The target is a ribosomal subunit interface protein from candidate phyla bacteria, and the sequence used here may be a single domain of it. The site lies mainly on a face of β-strands, where a few hydrophobic side chains sit among many charged ones.

Target sequence: MKVTIKATNLDLTPEVKGAIEEKIATLDKFVSHINAPVEAFVEVAVETRHRKKGKIYYAEANIKVPGEIIRSEAREENIYKAINTVKDELQALLKKYKENQRA

Starting nanobody (VHH): ELQLVESGGGLVQAGGSLTVSCAASGFELSDYNVGWSRQAPGKERELVAYILSKTFIIYEDTVKGRFTISRDNAKNTLYLQMNSLKPEDTAMYYCARLGSRARGERYWGQGTQVTVSG

The predicted pose of the binder on its target:
Amino acid sequence: MKVTIKATNLDLTPEVKGAIEEKIATLDKFVSHINAPVEAFVEVAVETRHRKKGKIYYAEANIKVPGEIIRSEAREENIYKAINTVKDELQALLKKYKENQRA
Amino acid sequence: ELQLVESGGGLVQAGGSLTVSCAASGFELSDYNVGWSRQAPGKERELVAYILSKTFIIYEDTVKGRFTISRDNAKNTLYLQMNSLKPEDTAMYYCARLGSRARGERYWGQGTQVTVSG
Repeated sequence: MKVTIKATNLDLTPEVKGAIEEKIATLDKFVSHINAPVEAFVEVAVETRHRKKGKIYYAEANIKVPGEIIRSEAREENIYKAINTVKDELQALLKKYKENQRA
Repeated sequence: ELQLVESGGGLVQAGGSLTVSCAASGFELSDYNVGWSRQAPGKERELVAYILSKTFIIYEDTVKGRFTISRDNAKNTLYLQMNSLKPEDTAMYYCARLGSRARGERYWGQGTQVTVSG
């Protein structure tokens, strides 16, 4: 699927960008039955300017499928962990979306 | 209690403009993917314009440049400004919250009819 990435208050290095694209690509098999374009809109951010207890990394992804947009978000101490949490939740939601289409 | 109440639909001449509104209660619009879908008679519901989280706005290609979505967080109200209306824009317009956390639910209002006469 096509992936569009936006970063806020965080450097979108090739390493981070590649990790996002790799994790989202693992979801392709759960949307392979869709005969329309499937797009992912991903935002990653740092949210720790206030109070200094370490960095909070935010990740959010929205998968546009026919008729709806499937969303997940996470906040973790590590950007890669946040991305992985979002991917795992999207996988479960995409499986449910697929089941509802066949019913 | 969660509610989405659309208003502002009506009959308009081709080339005209119309703004539809959606008052939300029971949740904050800014916490969810929110937007507008429409359904014409005999057709499937389609996405029109959505605000994804706080940063992405998407429009369907057929309305891009003519429609503008906006949100007033103080009033918890969503708007769709429709310009250069065409007969093909005739549909029931639904305000929607698209939820998708593990227990998220989709919600629509009852809709507001927009009819564009040529």

All structures here, and every gain, loss or lack of change, come from computation rather than measurement.

At the start, CDR2 covers target F41 and I69 and reaches K6 and E43. Framework L47 rests against the target around G67, while CDR3 arginines R101 and R106 pair with target E73 and E68. Each round mutates the baseline, meaning the best design so far.

## Round 1

S100->R + G104->R is predicted to be neutral. In CDR3, position 100 only grazes target R71 as either serine or arginine, and position 104 has no lasting contact in either form. Neither new charge finds a partner, and binder R106 stops packing against target E68. The baseline is unchanged.

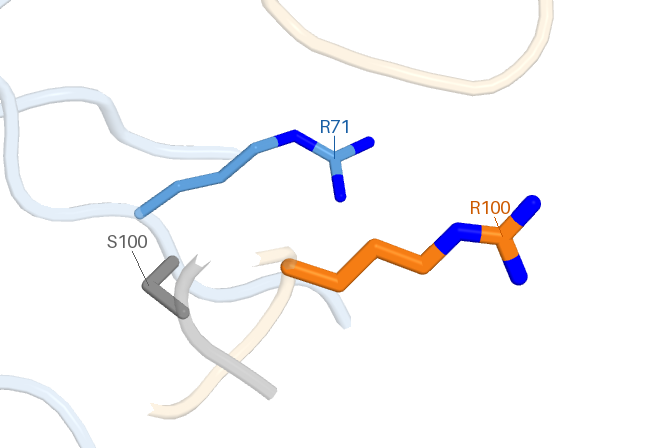
S100->R near target R71, with the old binder overlaid on the new pose and the old side chain in gray, the new in orange and target residues in blue. In every panel, a dashed line is a polar contact in that particular model; the text counts only contacts that most of the models share.

## Round 2

With L52->T + K54->L, the modelled interface deteriorates. In CDR2, L52 lies against target F41, N62 and I69, while K54 has no steady partner. The smaller, more polar threonine may cover that patch less well, but the variant cannot be placed reliably enough to tell. The pair is dropped.

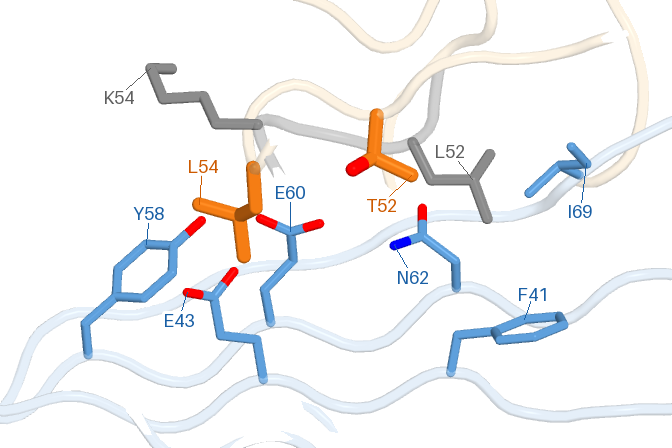
L52->T + K54->L overlaid on the earlier design's pose, with target F41, E43, N62 and I69.

## Round 3

S53->K + L98->Y is predicted to be beneficial. CDR2 position 53 trades a hydrogen bond to target E60 for a salt bridge to E73, despite the nearby positive charge of target R71. In CDR3, tyrosine keeps leucine's packing on target I69 and adds a hydrogen bond to its backbone. The backbone of binder Y59 also gains a bond to target K64, while binder R106 loses its packing on target E68. Either mutation could be responsible, and both enter the baseline.

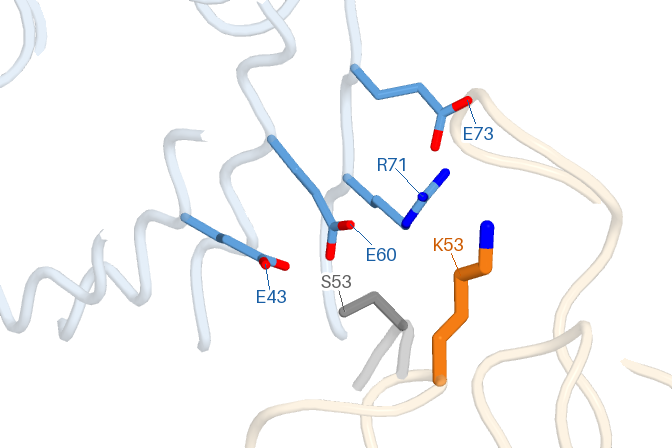
S53->K with target E43, E60, R71 and E73.

## Round 4

K53->W + I58->A gives a predicted loss and is discarded. Tryptophan cannot reproduce the salt bridge from K53 to target E73, and alanine removes most of the CDR2 side chain that covers target F41, K64 and I69. Both are plausible costs, though the variant's binding mode is uncertain.

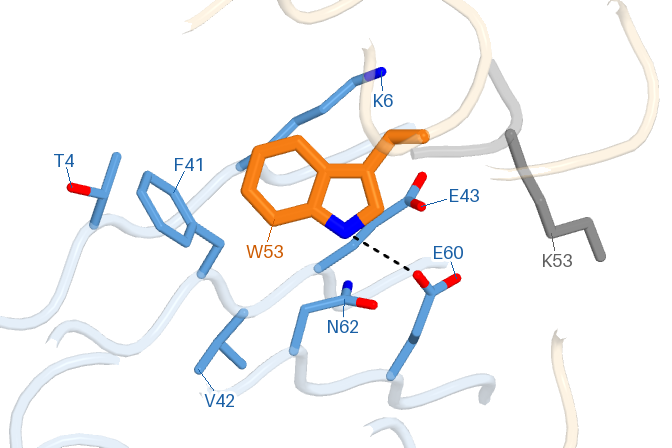
K53->W with target F41, E43, E60 and N62.

## Round 5

F56->S + Y59->A + Y98->A is predicted to destabilize the complex severely. No trustworthy pose emerges. In the baseline, CDR2 residue F56 lies on target K6, F41 and V42, and binder Y98 holds target I69, so shrinking them probably removes useful packing. Binder Y59 bonds to target K64 through its backbone, which alanine could in principle still do. The baseline stands.

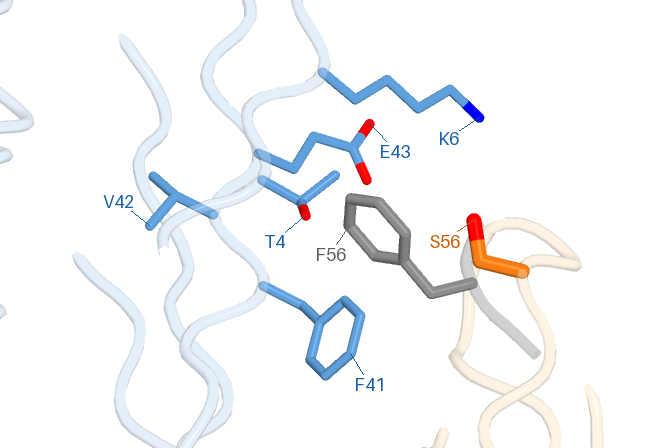
F56->S with target K6, F41 and V42.

## Round 6

F56->W + Y98->W brings a large predicted loss and is set aside. Both positions stay aromatic, yet the binder no longer docks convincingly. The larger rings may fit poorly against target F41 and I69, and position 98 gives up tyrosine's hydroxyl.

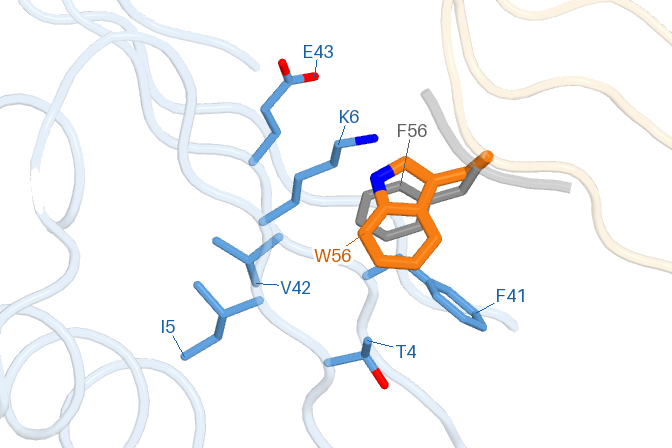
F56->W with target T4, K6, F41 and E43.

## Round 7

The modelled interaction gets much weaker with K53->W + Y98->M + R101->Y. Binder R101 only brushes target R71 and E73, so the more obvious costs are the K53 salt bridge to target E73 and the Y98 hydrogen bond to target I69. Without a dependable pose, this remains an inference. None of the mutations is kept.

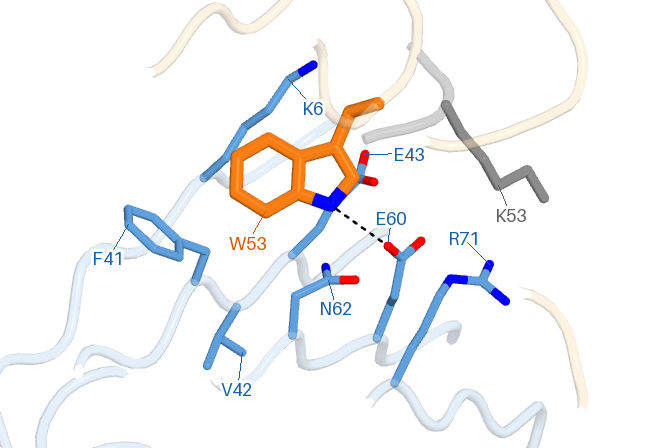
K53->W with target E43, E60, N62 and R71.

## Round 8

T55->V + Y98->K is predicted to be strongly deleterious. In CDR2, valine removes a hydroxyl beside target K6 and E43, while lysine replaces the ring on hydrophobic target I69 with a flexible, charged chain. Either could be a mismatch, but the new contacts cannot be read with confidence. The baseline stays.

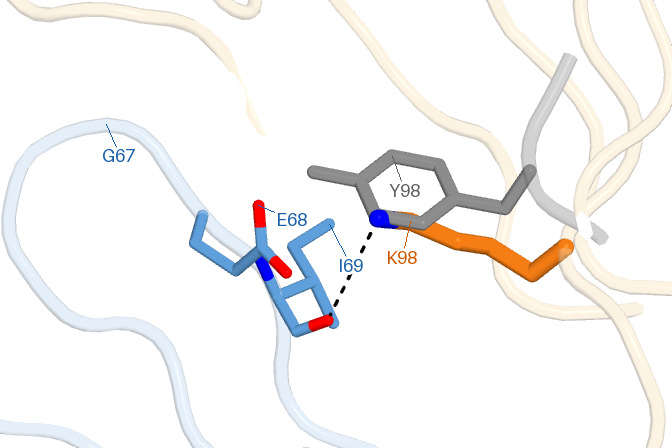
Y98->K with target G67, E68 and I69.

## Round 9

With L52->F + F56->T + R106->K, the modelled interface deteriorates sharply. The CDR2 mutations enlarge one side chain on target F41 and shrink another, perhaps spoiling their joint fit. Lysine may also miss the hydrogen bond from R106 to the backbone of target G67. The variant's placement is unresolved, and it is dropped.

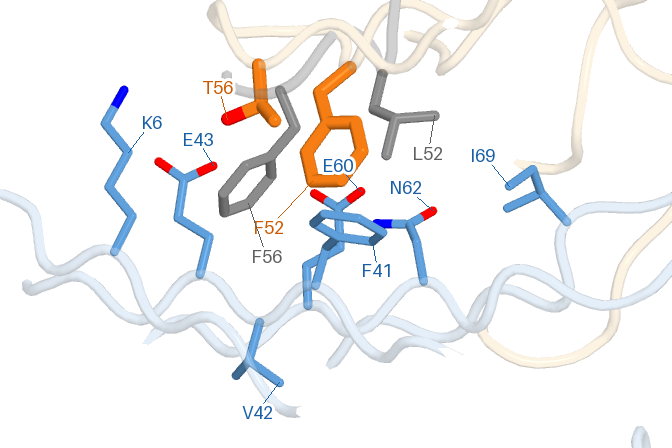
L52->F + F56->T with target K6, F41, N62 and I69.

## Round 10

L52->T + S100->R + G104->R is predicted to stabilize the complex. T52 exchanges leucine's packing for a hydrogen bond to target E43. R100 forms a salt bridge with target E73 and bonds through its backbone to target R71, though it approaches positive target R75. R104 remains unengaged.

Elsewhere, binder N33, L47 and Y50 gain hydrogen bonds to target E60, G67 and N62 respectively, while Y98 leaves target I69. All three mutations join the baseline. They brought no gain in rounds 1 and 2, so their value seems to depend on one another or on the K53 and Y98 background.

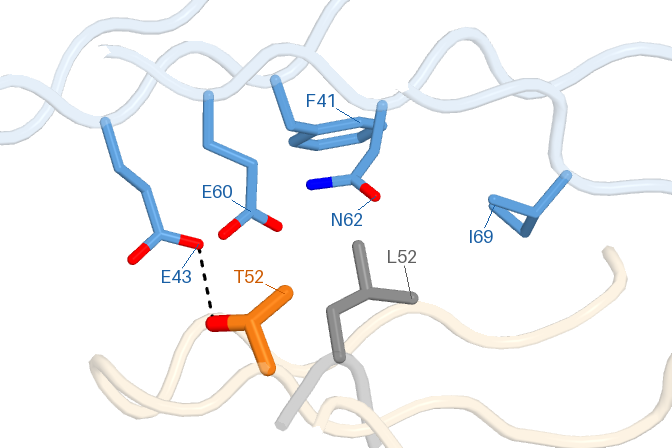
L52->T with target F41, E43, N62 and I69.

## Round 11

K54->L + F56->M yields a predicted gain, and both are carried forward. L54 keeps the backbone bond to target K6 and the packing on target E43 and Y58. M56 still covers target K6, F41 and E43, but no longer T4. Such similar contacts do not explain the gain, although removing a positive charge near target K6 or adding flexibility at 56 might help.

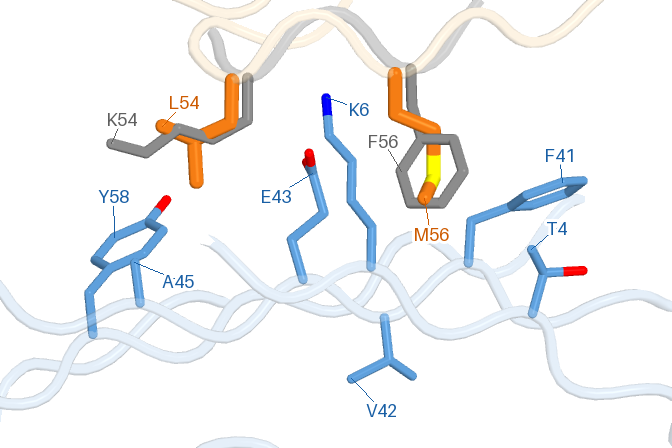
K54->L + F56->M with target K6, F41, E43 and Y58.

## Round 12

L54->R + M56->W + R100->G makes the modelled interaction far weaker. R54 gains salt bridges to target E43 and E47, and W56 spreads onto target T4 and I5. However, G100 loses hold of target R71 and E73, and the hydrogen bonds from binder G99 to target R71 and from binder T55 to target K6 disappear. A loosened CDR3 may outweigh the added CDR2 contacts. The baseline is retained.

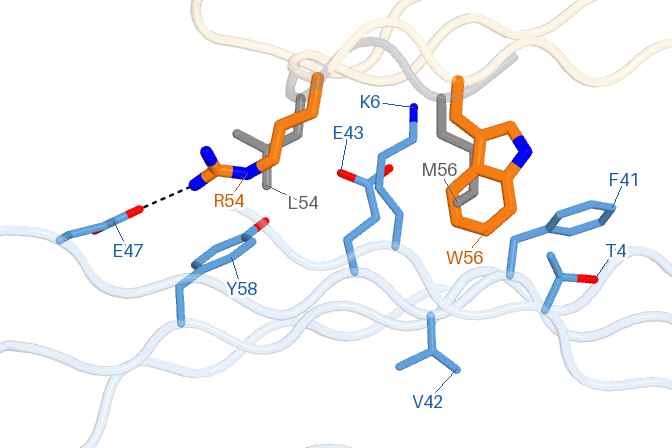
L54->R + M56->W with target K6, F41, E43 and E47.

## Round 13

A large predicted loss follows Y50->R + Y59->R + R101->F. In the baseline, CDR2 residue Y50 hydrogen-bonds to target N62 and R71 and leans on I69. The Y59 backbone bonds to target K64, and R101 makes only glancing contact. Arginines near target R71 and K64 could be repelled, but there is no reliable pose to check. Nothing is carried forward.

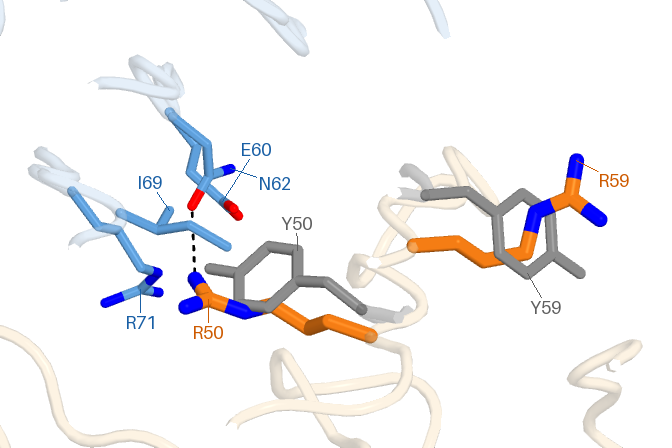
Y50->R + Y59->R with target E60, N62, I69 and R71.

## Round 14

K53->I + L54->E is predicted to destabilize the complex greatly. Isoleucine can supply neither lysine's hydrogen bond to target Y58 nor its salt bridge to target E73, and glutamate brings negative charge to a position touching target E43. Both seem ill suited to this acidic stretch, although the variant's geometry is uncertain. It is discarded.

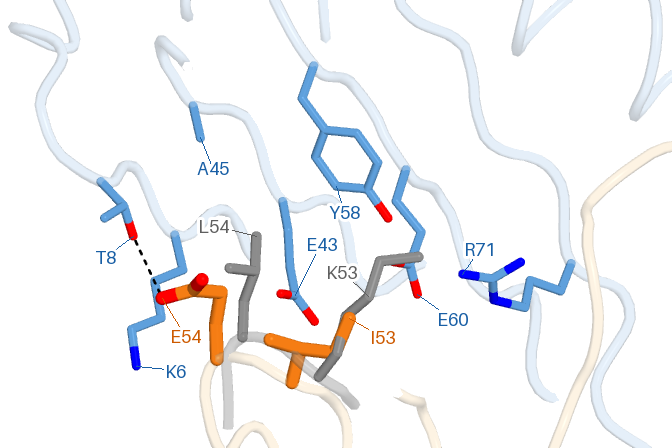
K53->I + L54->E with target E43, Y58, E60 and R71.

## Round 15

With T52->I + R101->D, the modelled interface deteriorates badly. I52 touches target E43 and N62 but lacks the hydroxyl that bonded to E43, and D101 loses even arginine's light contacts. CDR2 appears to shift: the backbones of T55 and M56 now bond to target E43, while Y50 loses its bond to target R71 and K53 leaves target Y58. Aspartate may also be unwelcome near target E89. The baseline holds.

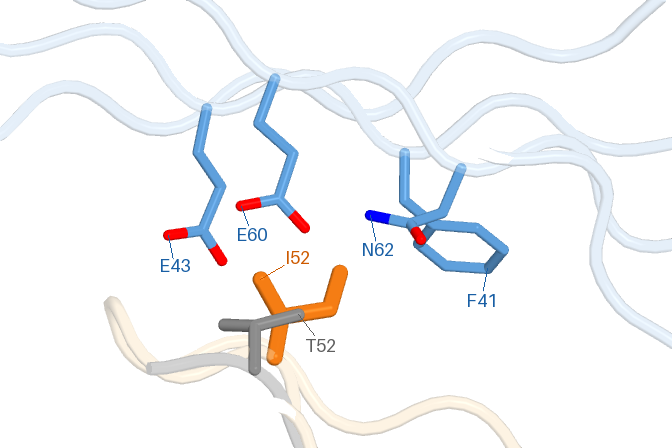
T52->I with target F41, E43, E60 and N62.

## Round 16

N33->F + R103->P is predicted to be highly deleterious and is not kept. In CDR1, F33 replaces a hydrogen bond to target E60 with packing on target N62, I69 and R71. It may crowd binder Y50, which loses target N62, and the backbone bond between binder L47 and target G67 also goes. In CDR3, P103 touches target E68 without arginine's salt bridge and could constrain the loop.

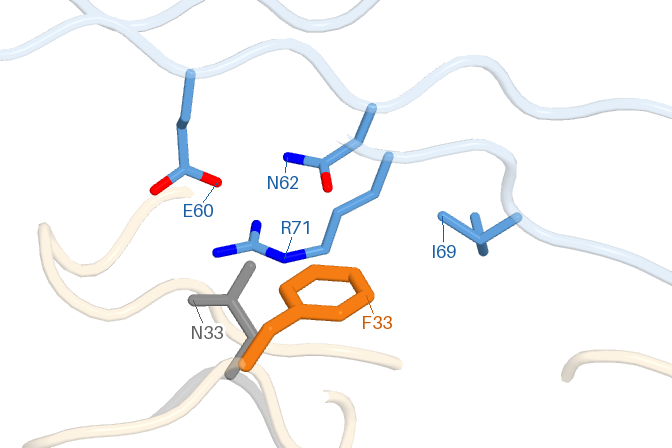
N33->F with target E60, N62, I69 and R71.

## Round 17

N33->Q + M56->S produces a steep predicted loss. The longer Q33 bonds to target N62 and R71 instead of E60, apparently displacing binder Y50, which loses both bonds. S56 swaps packing, including that on target F41, for hydrogen bonds to target K6 and E43. Binder K53 also loses its bond to target Y58. The new polar contacts seem not to repay these costs, and the baseline stays.

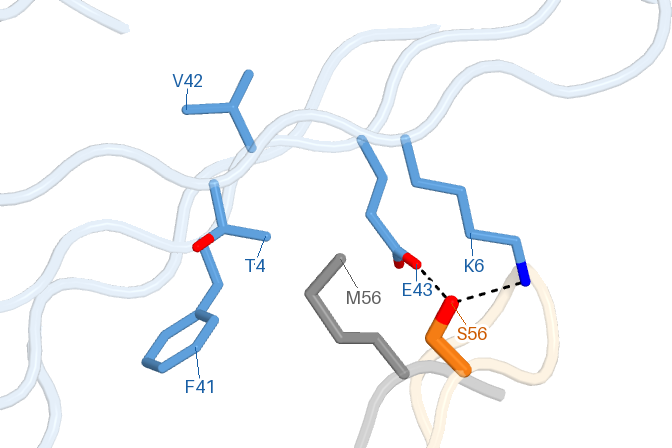
M56->S with target K6, F41 and E43.

## Round 18

With V34->M + T55->G + R103->F, the modelled interface improves. F103 settles against L93, K96 and Y97 on a target helix, whose aliphatic and aromatic surfaces suit a phenyl ring. Binder R104 takes over the salt bridge to target E68, and Y98 now rests on target R71. G55 gives up a hydrogen bond to target K6, and CDR1 position 34 has no steady contact before or after. The helix contact is a plausible source of the gain, though it is not tested alone. All three mutations are kept.

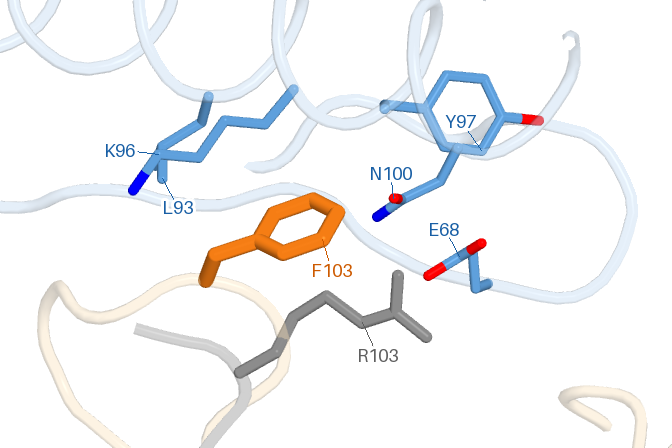
R103->F with target E68, L93, K96 and Y97.

## The resulting design

The round 18 design is the best overall, with a large predicted gain over the start.

Final sequence: ELQLVESGGGLVQAGGSLTVSCAASGFELSDYNMGWSRQAPGKERELVAYITKLGMIIYEDTVKGRFTISRDNAKNTLYLQMNSLKPEDTAMYYCARYGRRAFRERYWGQGTQVTVSG

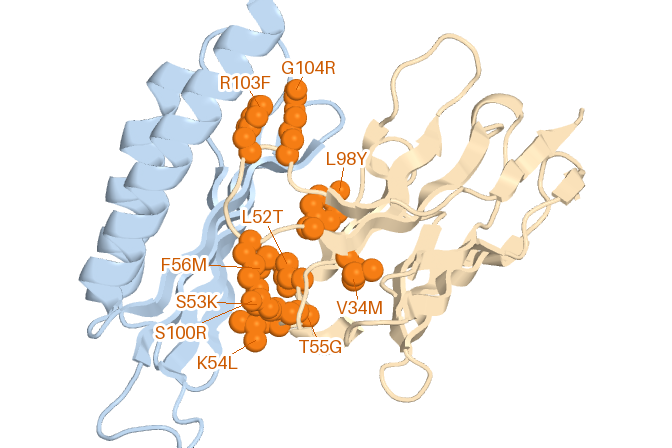
The final complex, with the target in pale blue, the binder in pale orange and side chains that differ from the start as orange spheres.

The predictions favor a binder that covers the target's hydrophobic F41 and I69 using L47, Y50, M56 and I58. Methionine or phenylalanine serves at 56, and L54 extends the packing to target Y58. Around this patch they favor compact polar side chains, with N33 bonding to target E60 and T52 to target E43, leaving Y50 room to bond to target N62 and R71.

Positive side chains suit positions that reach the target's glutamates: K53 pairs with E60 and E73, R101 with E89, and R104 with E68. CDR3 also holds target R71 through Y98 and the backbones of G99 and R100, and offers aromatic F103 to the helix.

The predictions disfavor variants with tryptophan or small polar residues at 56, hydrophobic residues at 53, larger residues at 33, acids at 54 or 101, glycine at 100, or replacements for Y50 and Y98. Because these mutations were always tested in combination, each preference is an inference. Added contacts alone are a poor guide, since several variants that gain them while disrupting established hydrogen bonds are predicted to bind much more weakly.